Editing a nanobody against a protein from an uncultured bacterium

The starting design is a nanobody modelled against a protein listed as uncultured bacterium extrachromosomal DNA RGI00923, of which the sequence here may be a single domain. All structures and binding outcomes below are computed predictions, and none comes from an experiment.

Target sequence: MIFLYYLSHEIYVNTQNSILCDKIYYLNKIMNGVDLFYAIELPQKFGAEHPLGSVMGRAKYSEGFFFYQGCTVGGTVGKNAKIYYPVLGENVQMFANSSILGRCKVGDNVKIGAGALVKNEDIPSDSIVFGQSPNLIIKHIK

Starting nanobody: DVQLVESGGGLVQPGGSLRLSCAASESADEFYPMAWYRQGPGEQRELVAVITPLDRLNYADSVKGRFTISRDNAKNMVYLLMSNLRPEDTAVYYCNRLNESPWGQGTQVTVSS

Predicted starting complex, target first:
Amino acid sequence: MIFLYYLSHEIYVNTQNSILCDKIYYLNKIMNGVDLFYAIELPQKFGAEHPLGSVMGRAKYSEGFFFYQGCTVGGTVGKNAKIYYPVLGENVQMFANSSILGRCKVGDNVKIGAGALVKNEDIPSDSIVFGQSPNLIIKHIK
Amino acid sequence: DVQLVESGGGLVQPGGSLRLSCAASESADEFYPMAWYRQGPGEQRELVAVITPLDRLNYADSVKGRFTISRDNAKNMVYLLMSNLRPEDTAVYYCNRLNESPWGQGTQVTVSS
């Protein structure tokens, strides 16, 4: 999973060979059941546990990003067809079937609890999040 | 849709310097790799420099050590600082999101004694 993403991303950044990038991206989807598009930029240190069904879309990711199965990161369409994307701080962990969508500023050392949906809402650093926007339960952790 | 307008081109002597600017209509470009391209007379457009959302940089071999790409997200600007210019750097320079279209009009750089 990780190798095929980095291979496709390095080809994307260094060449204009979009056909080869597309092939590697689709291979990763078929072999590993993940959607890691080659144009997104994941950090040098990221990890996953059982990442089946996860989609890592356009966002600003940071070091220490970690995700489980069925997770989604992506943009939302706002007014005038403008797309808003998440900004993730360092050491963000996404537990099973959690989502971060749209205009979200997520701080450092944040855990997105299993099944949680964060949509168009900011999360302070050092937090664990449960529930669904706009009715999130946000707890401080040390 | 984002619009990108190139500027800063001109006539310069060999060994000279120029700074090209790329003005974006919105800040969404901080989530995209941004690139400078150039097209010389009768040539295909070639990739010159890339800057990624995490500020990773990549350059064509022909410009390494002479050109520097940078950006200012607060101003929605991407720059190309060109130093030690050579006649073979003569081209129309374009800025865009990496591997995307359409293209702007570009800015002409001419290096001639």

Residues are numbered sequentially along each chain, not by an antibody scheme. Those marked "target" belong to the target, and all others to the nanobody.

All three binding loops take part. In CDR1, F31 and Y32 lie against a patch around target R58 and Y85, while P33 rests on target Y12. CDR2 reaches target E10, E41 and N14, and CDR3 meets target Y12 and V13 in a helix. Each trial edits the baseline, meaning the best design so far, and is compared with it.

1. N99 in CDR3 rests against target Y12. What does N99E do?

Result: The edit is predicted to be harmless, with no real gain, so the baseline stays. E99 only grazes target Q16, and P33 also leaves target Y12, while Y37 gains a hydrogen bond to target Q16. The gains and losses may simply cancel.

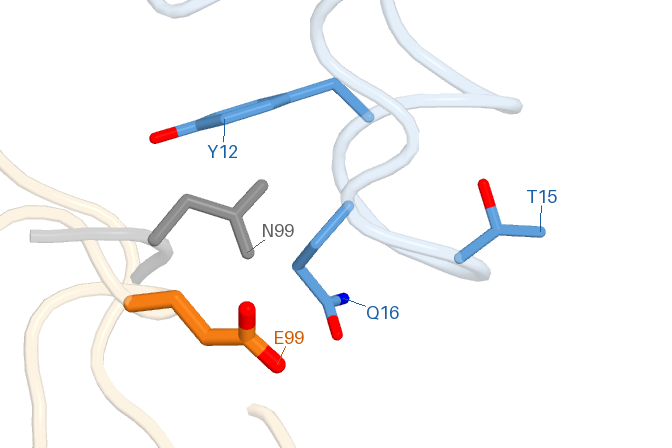
N99E with target Y12, T15 and Q16; in the close-ups the old side chain is gray, the new one orange and the target's residues blue. In every panel, a dashed line is a polar contact in that particular model; the text counts only contacts that most of the models share.

2. In CDR2, T52 and the backbone of L54 hydrogen-bond to target E41, and both residues lie against it. How does T52D/L54V fare?

Result: The variant is expected to be a much weaker binder and is dropped. It has no reliable predicted placement on the target. Repulsion between aspartate and target E41 is plausible, though this trial cannot separate the edits.

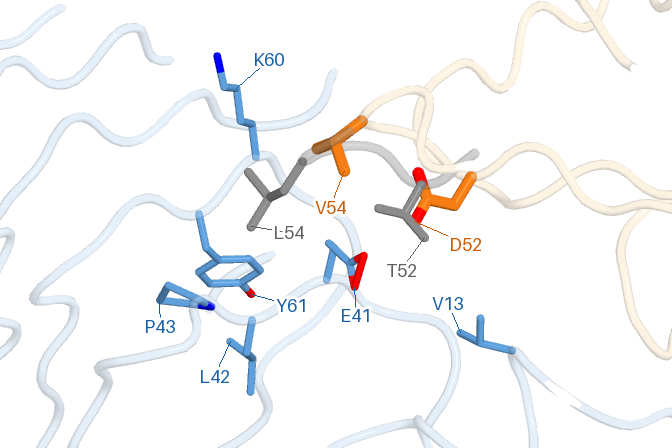
T52D/L54V with target V13, E41, L42, P43, K60 and Y61.

3. P33 in CDR1 sits against target Y12, and V50 in CDR2 just brushes target V13. What follows from P33S/V50I?

Result: The pair is predicted to be helpful and joins the baseline. S33 makes no consistent contact, and I50 only skims target V13 and Q16, so their own contacts do not explain the gain. Elsewhere, E100 gains a hydrogen bond to target Y12, P53 meets target E41, and L98 shifts from target V13 to Q16. Replacing the rigid proline may let the loops resettle, but neither edit is tested alone here.

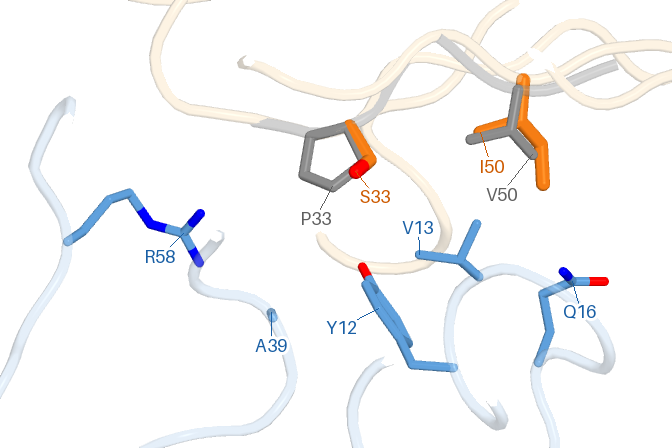
P33S/V50I with target Y12, V13, Q16, A39 and R58.

4. T52 lies against target V13 and E41, hydrogen-bonding to the latter. What is the effect of T52D alone?

Result: It is predicted to be very harmful, leaving the nanobody without a dependable pose, and is discarded. Threonine offers a hydroxyl to the target's carboxylate and a methyl group for nonpolar contact. Aspartate offers neither and probably repels target E41. This edit could by itself account for trial 2.

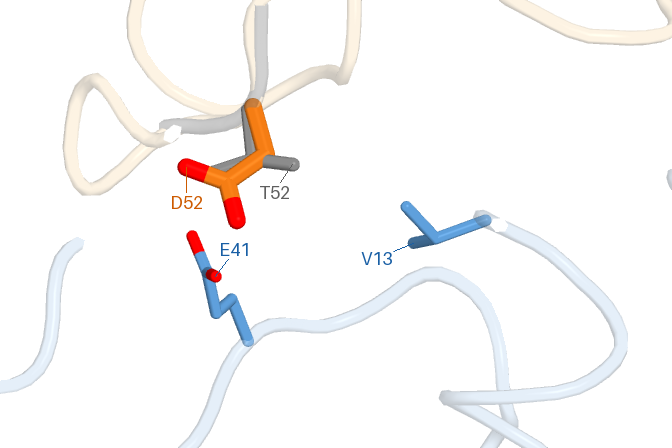
T52D, laid onto the baseline's pose, with target V13 and E41.

5. F31 spreads over target R58, A59, K60, Y85 and V87, with a backbone hydrogen bond to target R58. Y32 also leans on that arginine. What happens with F31L/Y32L?

Result: A far weaker binder is expected, and the baseline is unchanged. No trustworthy pose emerges. Leucine is hydrophobic too, but it probably cannot replace flat rings on a broad patch of arginine, lysine and tyrosine side chains.

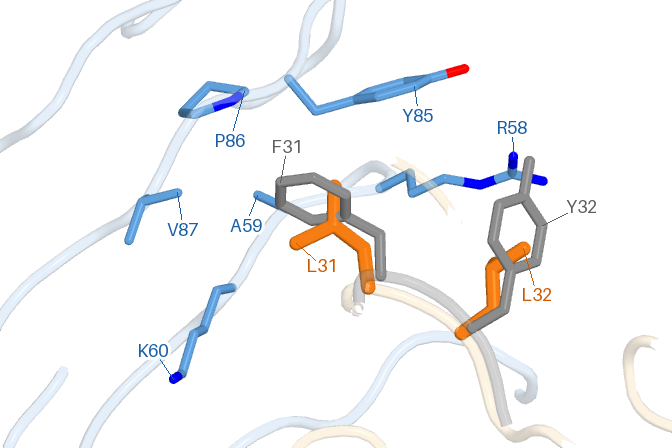
F31L/Y32L with target R58, A59, K60, Y85, P86 and V87.

6. L98 in CDR3 touches target Y12 and Q16, and its backbone hydrogen-bonds to target Y12. How does L98K compare?

Result: This variant is expected to be a stronger binder and becomes the baseline. K98 still lies along target Y12, and its side chain now hydrogen-bonds to the backbone of target Y12 and T15. Elsewhere, E30 forms a salt bridge with target K60, and framework L47 meets target Q16. The likely advantage is that lysine keeps a hydrocarbon stretch beside the ring while its amine reaches carbonyl oxygens near the end of a helix.

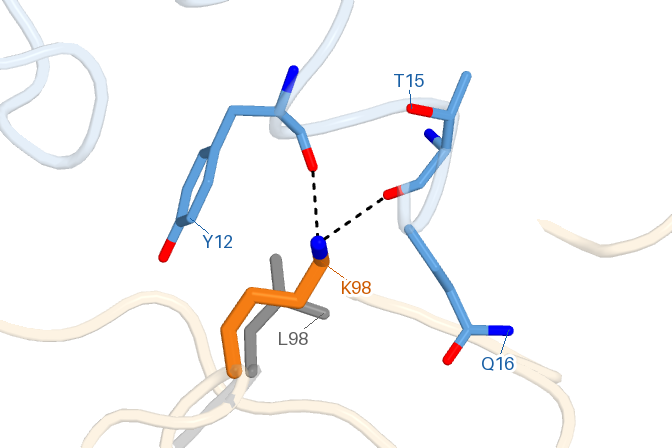
L98K with target Y12, T15 and Q16.

7. With K98 in place, F31 covers the same patch, and Y32 both touches target R58 and hydrogen-bonds to target Y85. What does F31L/Y32L do in this setting?

Result: The pair is again predicted to be strongly harmful and is set aside. This time there is a pose to inspect. L31 reaches only target K60 and Y85, and L32 stays on target R58 but lacks a hydroxyl to bond with target Y85. The salt bridge from E30 to target K60 also goes. The thinner coverage suggests that at least one of the aromatic residues is needed.

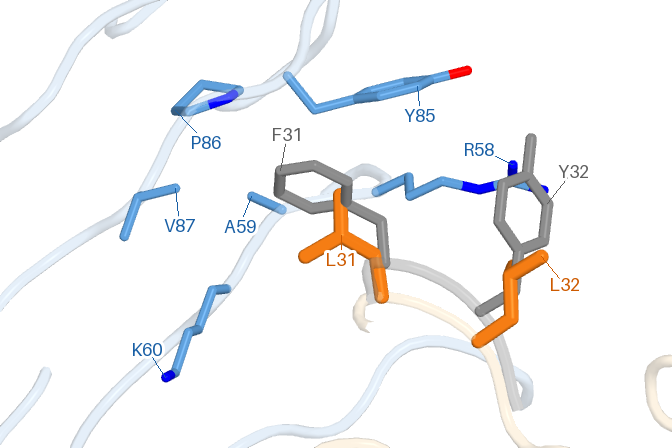
F31L/Y32L with target R58, A59, K60, Y85, P86 and V87.

8. L54 lies against target E41 and bonds to it through its backbone, while K98 bonds to the backbone of target Y12 and T15. What comes of L54E/K98R?

Result: The variant is expected to be a much weaker binder and is not kept. R98 reproduces the lysine's contacts. E54 stays beside target E41 but loses the backbone hydrogen bond, and the salt bridge from E30 to target K60 disappears. An acid next to target E41 is the likelier cause, although arginine cannot be cleared without a separate test.

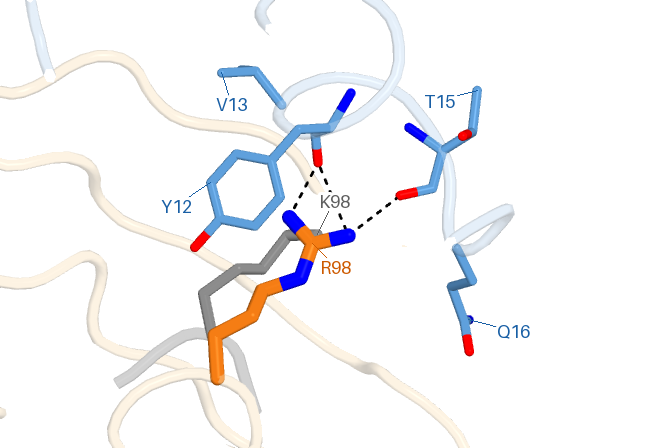
K98R with target Y12, V13, T15 and Q16.

9. In CDR2, P53 rests on target E41, and N58 hydrogen-bonds to target N14. What is predicted for P53H/N58V?

Result: The edits are predicted to be very harmful together, so the baseline holds. H53 touches target I40 and E41, with a backbone hydrogen bond to the latter. V58 touches target V13 and gives up the bond to target N14. These contacts do not clearly explain so large a drop; losing proline's hold on the loop or asparagine's polar group could contribute.

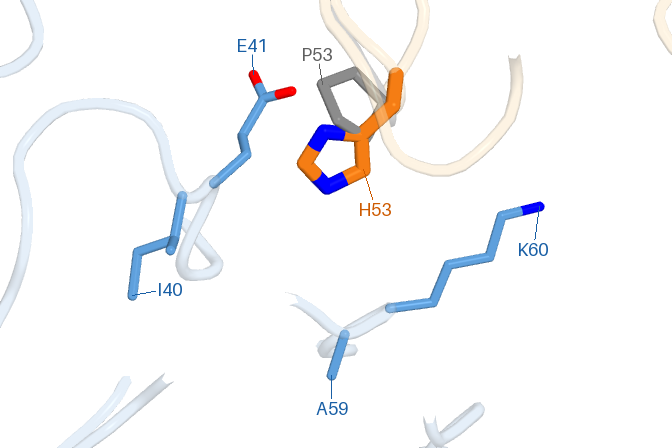
P53H with target I40, E41, A59 and K60.

10. In the present baseline, S33 sits against target Y12. How does S33R turn out?

Result: Expected to be a far weaker binder, the variant is dropped. The prediction cannot settle on a position for it. Proline and serine both fit here, which suggests that a long, charged side chain cannot be accommodated beside the target's ring.

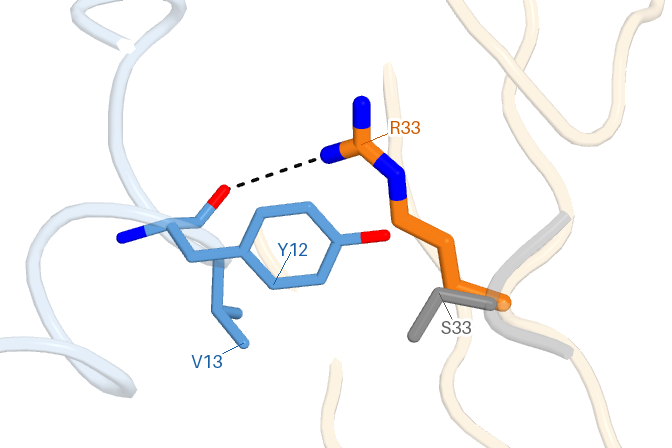
S33R with target Y12 and V13.

11. R56 in CDR2 forms a salt bridge with target E10, and E100 in CDR3 forms one with target R58. What does R56Y/E100R do?

Result: The pair is predicted to be severely harmful and is left behind, with no convincing pose. Both charge pairings are removed, and R100 would face another arginine. That probably explains the loss, but each edit's share is unknown.

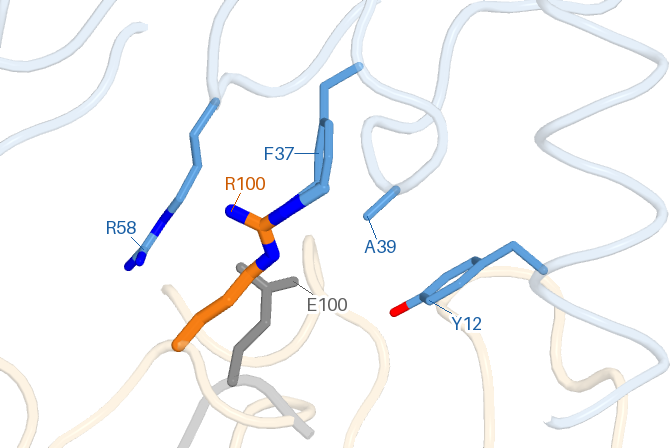
E100R with target Y12, F37, A39 and R58.

12. I50 lies against target V13, and L54 touches target E41 and bonds to it through its backbone. What is the effect of I50V/L54N?

Result: A stronger binder is expected, and both edits enter the baseline, returning position 50 to its original valine. V50 only brushes target V13. N54 keeps the leucine's contacts and adds a side-chain hydrogen bond to target E41. In the framework, the backbone of R45 bonds to target Q16, and L47 reaches target T15. A neutral amide donor suits a glutamate, so L54N is the likelier source of the gain, though it is not isolated.

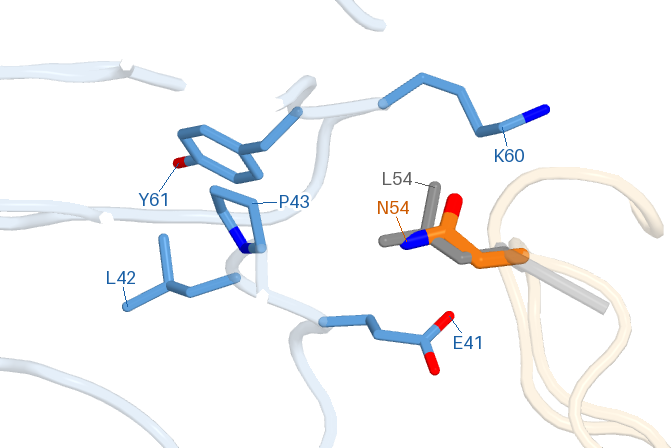
L54N with target E41, L42, P43, K60 and Y61.

13. K98 lies along target Y12 and hydrogen-bonds to the backbone of target Y12 and T15. With N54 present, how does K98L fare?

Result: The reversal is predicted to be harmful, and lysine stays. L98 still touches target Y12 and bonds to it through its own backbone, but the side-chain hydrogen bonds vanish. The new framework contacts and the salt bridge from E100 to target R58 go too. Together with trial 6, this points to the lysine's amine as the useful feature.

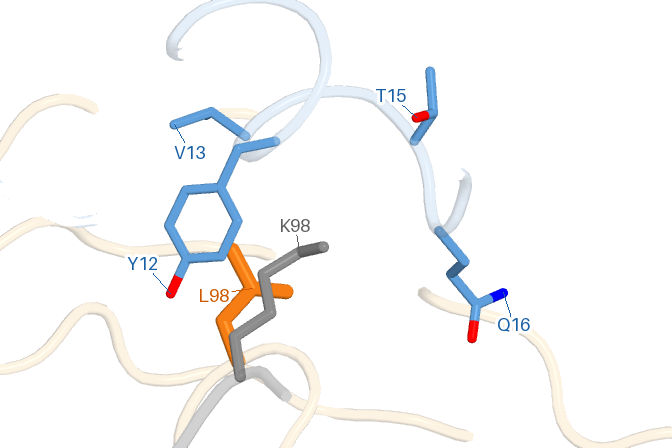
K98L with target Y12, V13, T15 and Q16.

14. S33 still rests on target Y12. What happens with S33D?

Result: The variant is expected to be a much weaker binder and is not adopted. D33 also touches target Y12, but N99 leaves that ring, and R45 and L47 lose their contacts with target Q16 and T15, respectively. Aspartate is short, so bulk is an unlikely explanation; a charge may be costly to shelter here. With trial 10, this suggests that position 33 suits a small, uncharged residue.

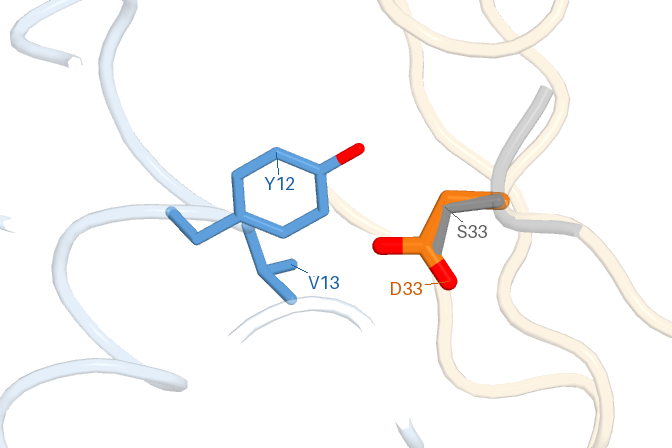
S33D with target Y12 and V13.

15. In CDR1, S27 only grazes target K82, while F31 covers target R58, A59, K60, Y85 and V87. What follows from S27D/F31L?

Result: The pair is predicted to be harmful, and the baseline remains. D27 forms a salt bridge with target K82, and L31 keeps most of the phenylalanine's contacts but misses target V87. Y32 loses its hydrogen bond to target Y85, and E100 its salt bridge to target R58. The lost ring probably outweighs the new charge pair. The drop is milder than with F31L/Y32L, hinting that Y32 matters too, though S27D and the changed baseline blur that comparison.

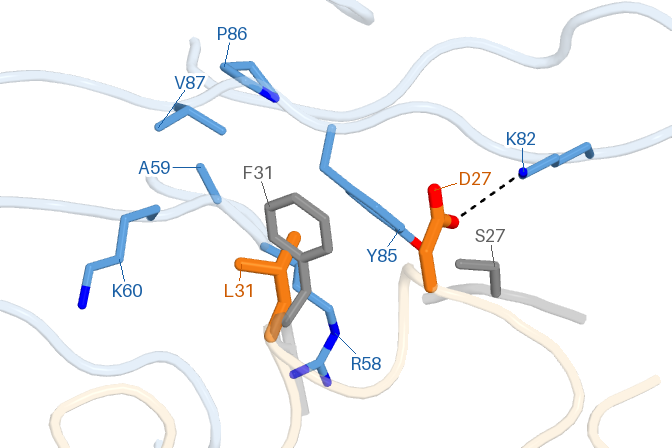
S27D/F31L with target R58, A59, K60, K82, Y85, P86 and V87.

The best design overall comes from trial 12 and differs from the start by P33S/L54N/L98K. It is expected to be a much stronger binder than the starting nanobody, and its interface is predicted with confidence.

Final nanobody: DVQLVESGGGLVQPGGSLRLSCAASESADEFYSMAWYRQGPGEQRELVAVITPNDRLNYADSVKGRFTISRDNAKNMVYLLMSNLRPEDTAVYYCNRKNESPWGQGTQVTVSS

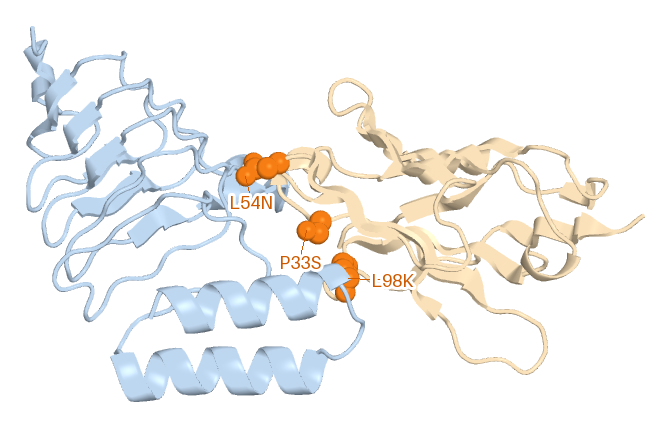
The whole final complex, with the target pale blue, the nanobody pale orange and the side chains that differ from the start as orange spheres.

For this target, the predictions favor aromatic F31 and Y32 over the patch around target R58 and Y85. Beside target E41 they favor neutral hydrogen-bond donors, with threonine at 52 and probably asparagine at 54. Around target Y12 they favor a small, uncharged residue at 33 and a lysine at 98 that reaches the backbone of target Y12 and T15. They also support keeping P53, N58 and the salt bridges from R56 to target E10 and E100 to target R58, although these residues are only changed in pairs. The changes they warn against are an acid beside target E41, a charge of either sign at 33, and leucines in place of the CDR1 rings.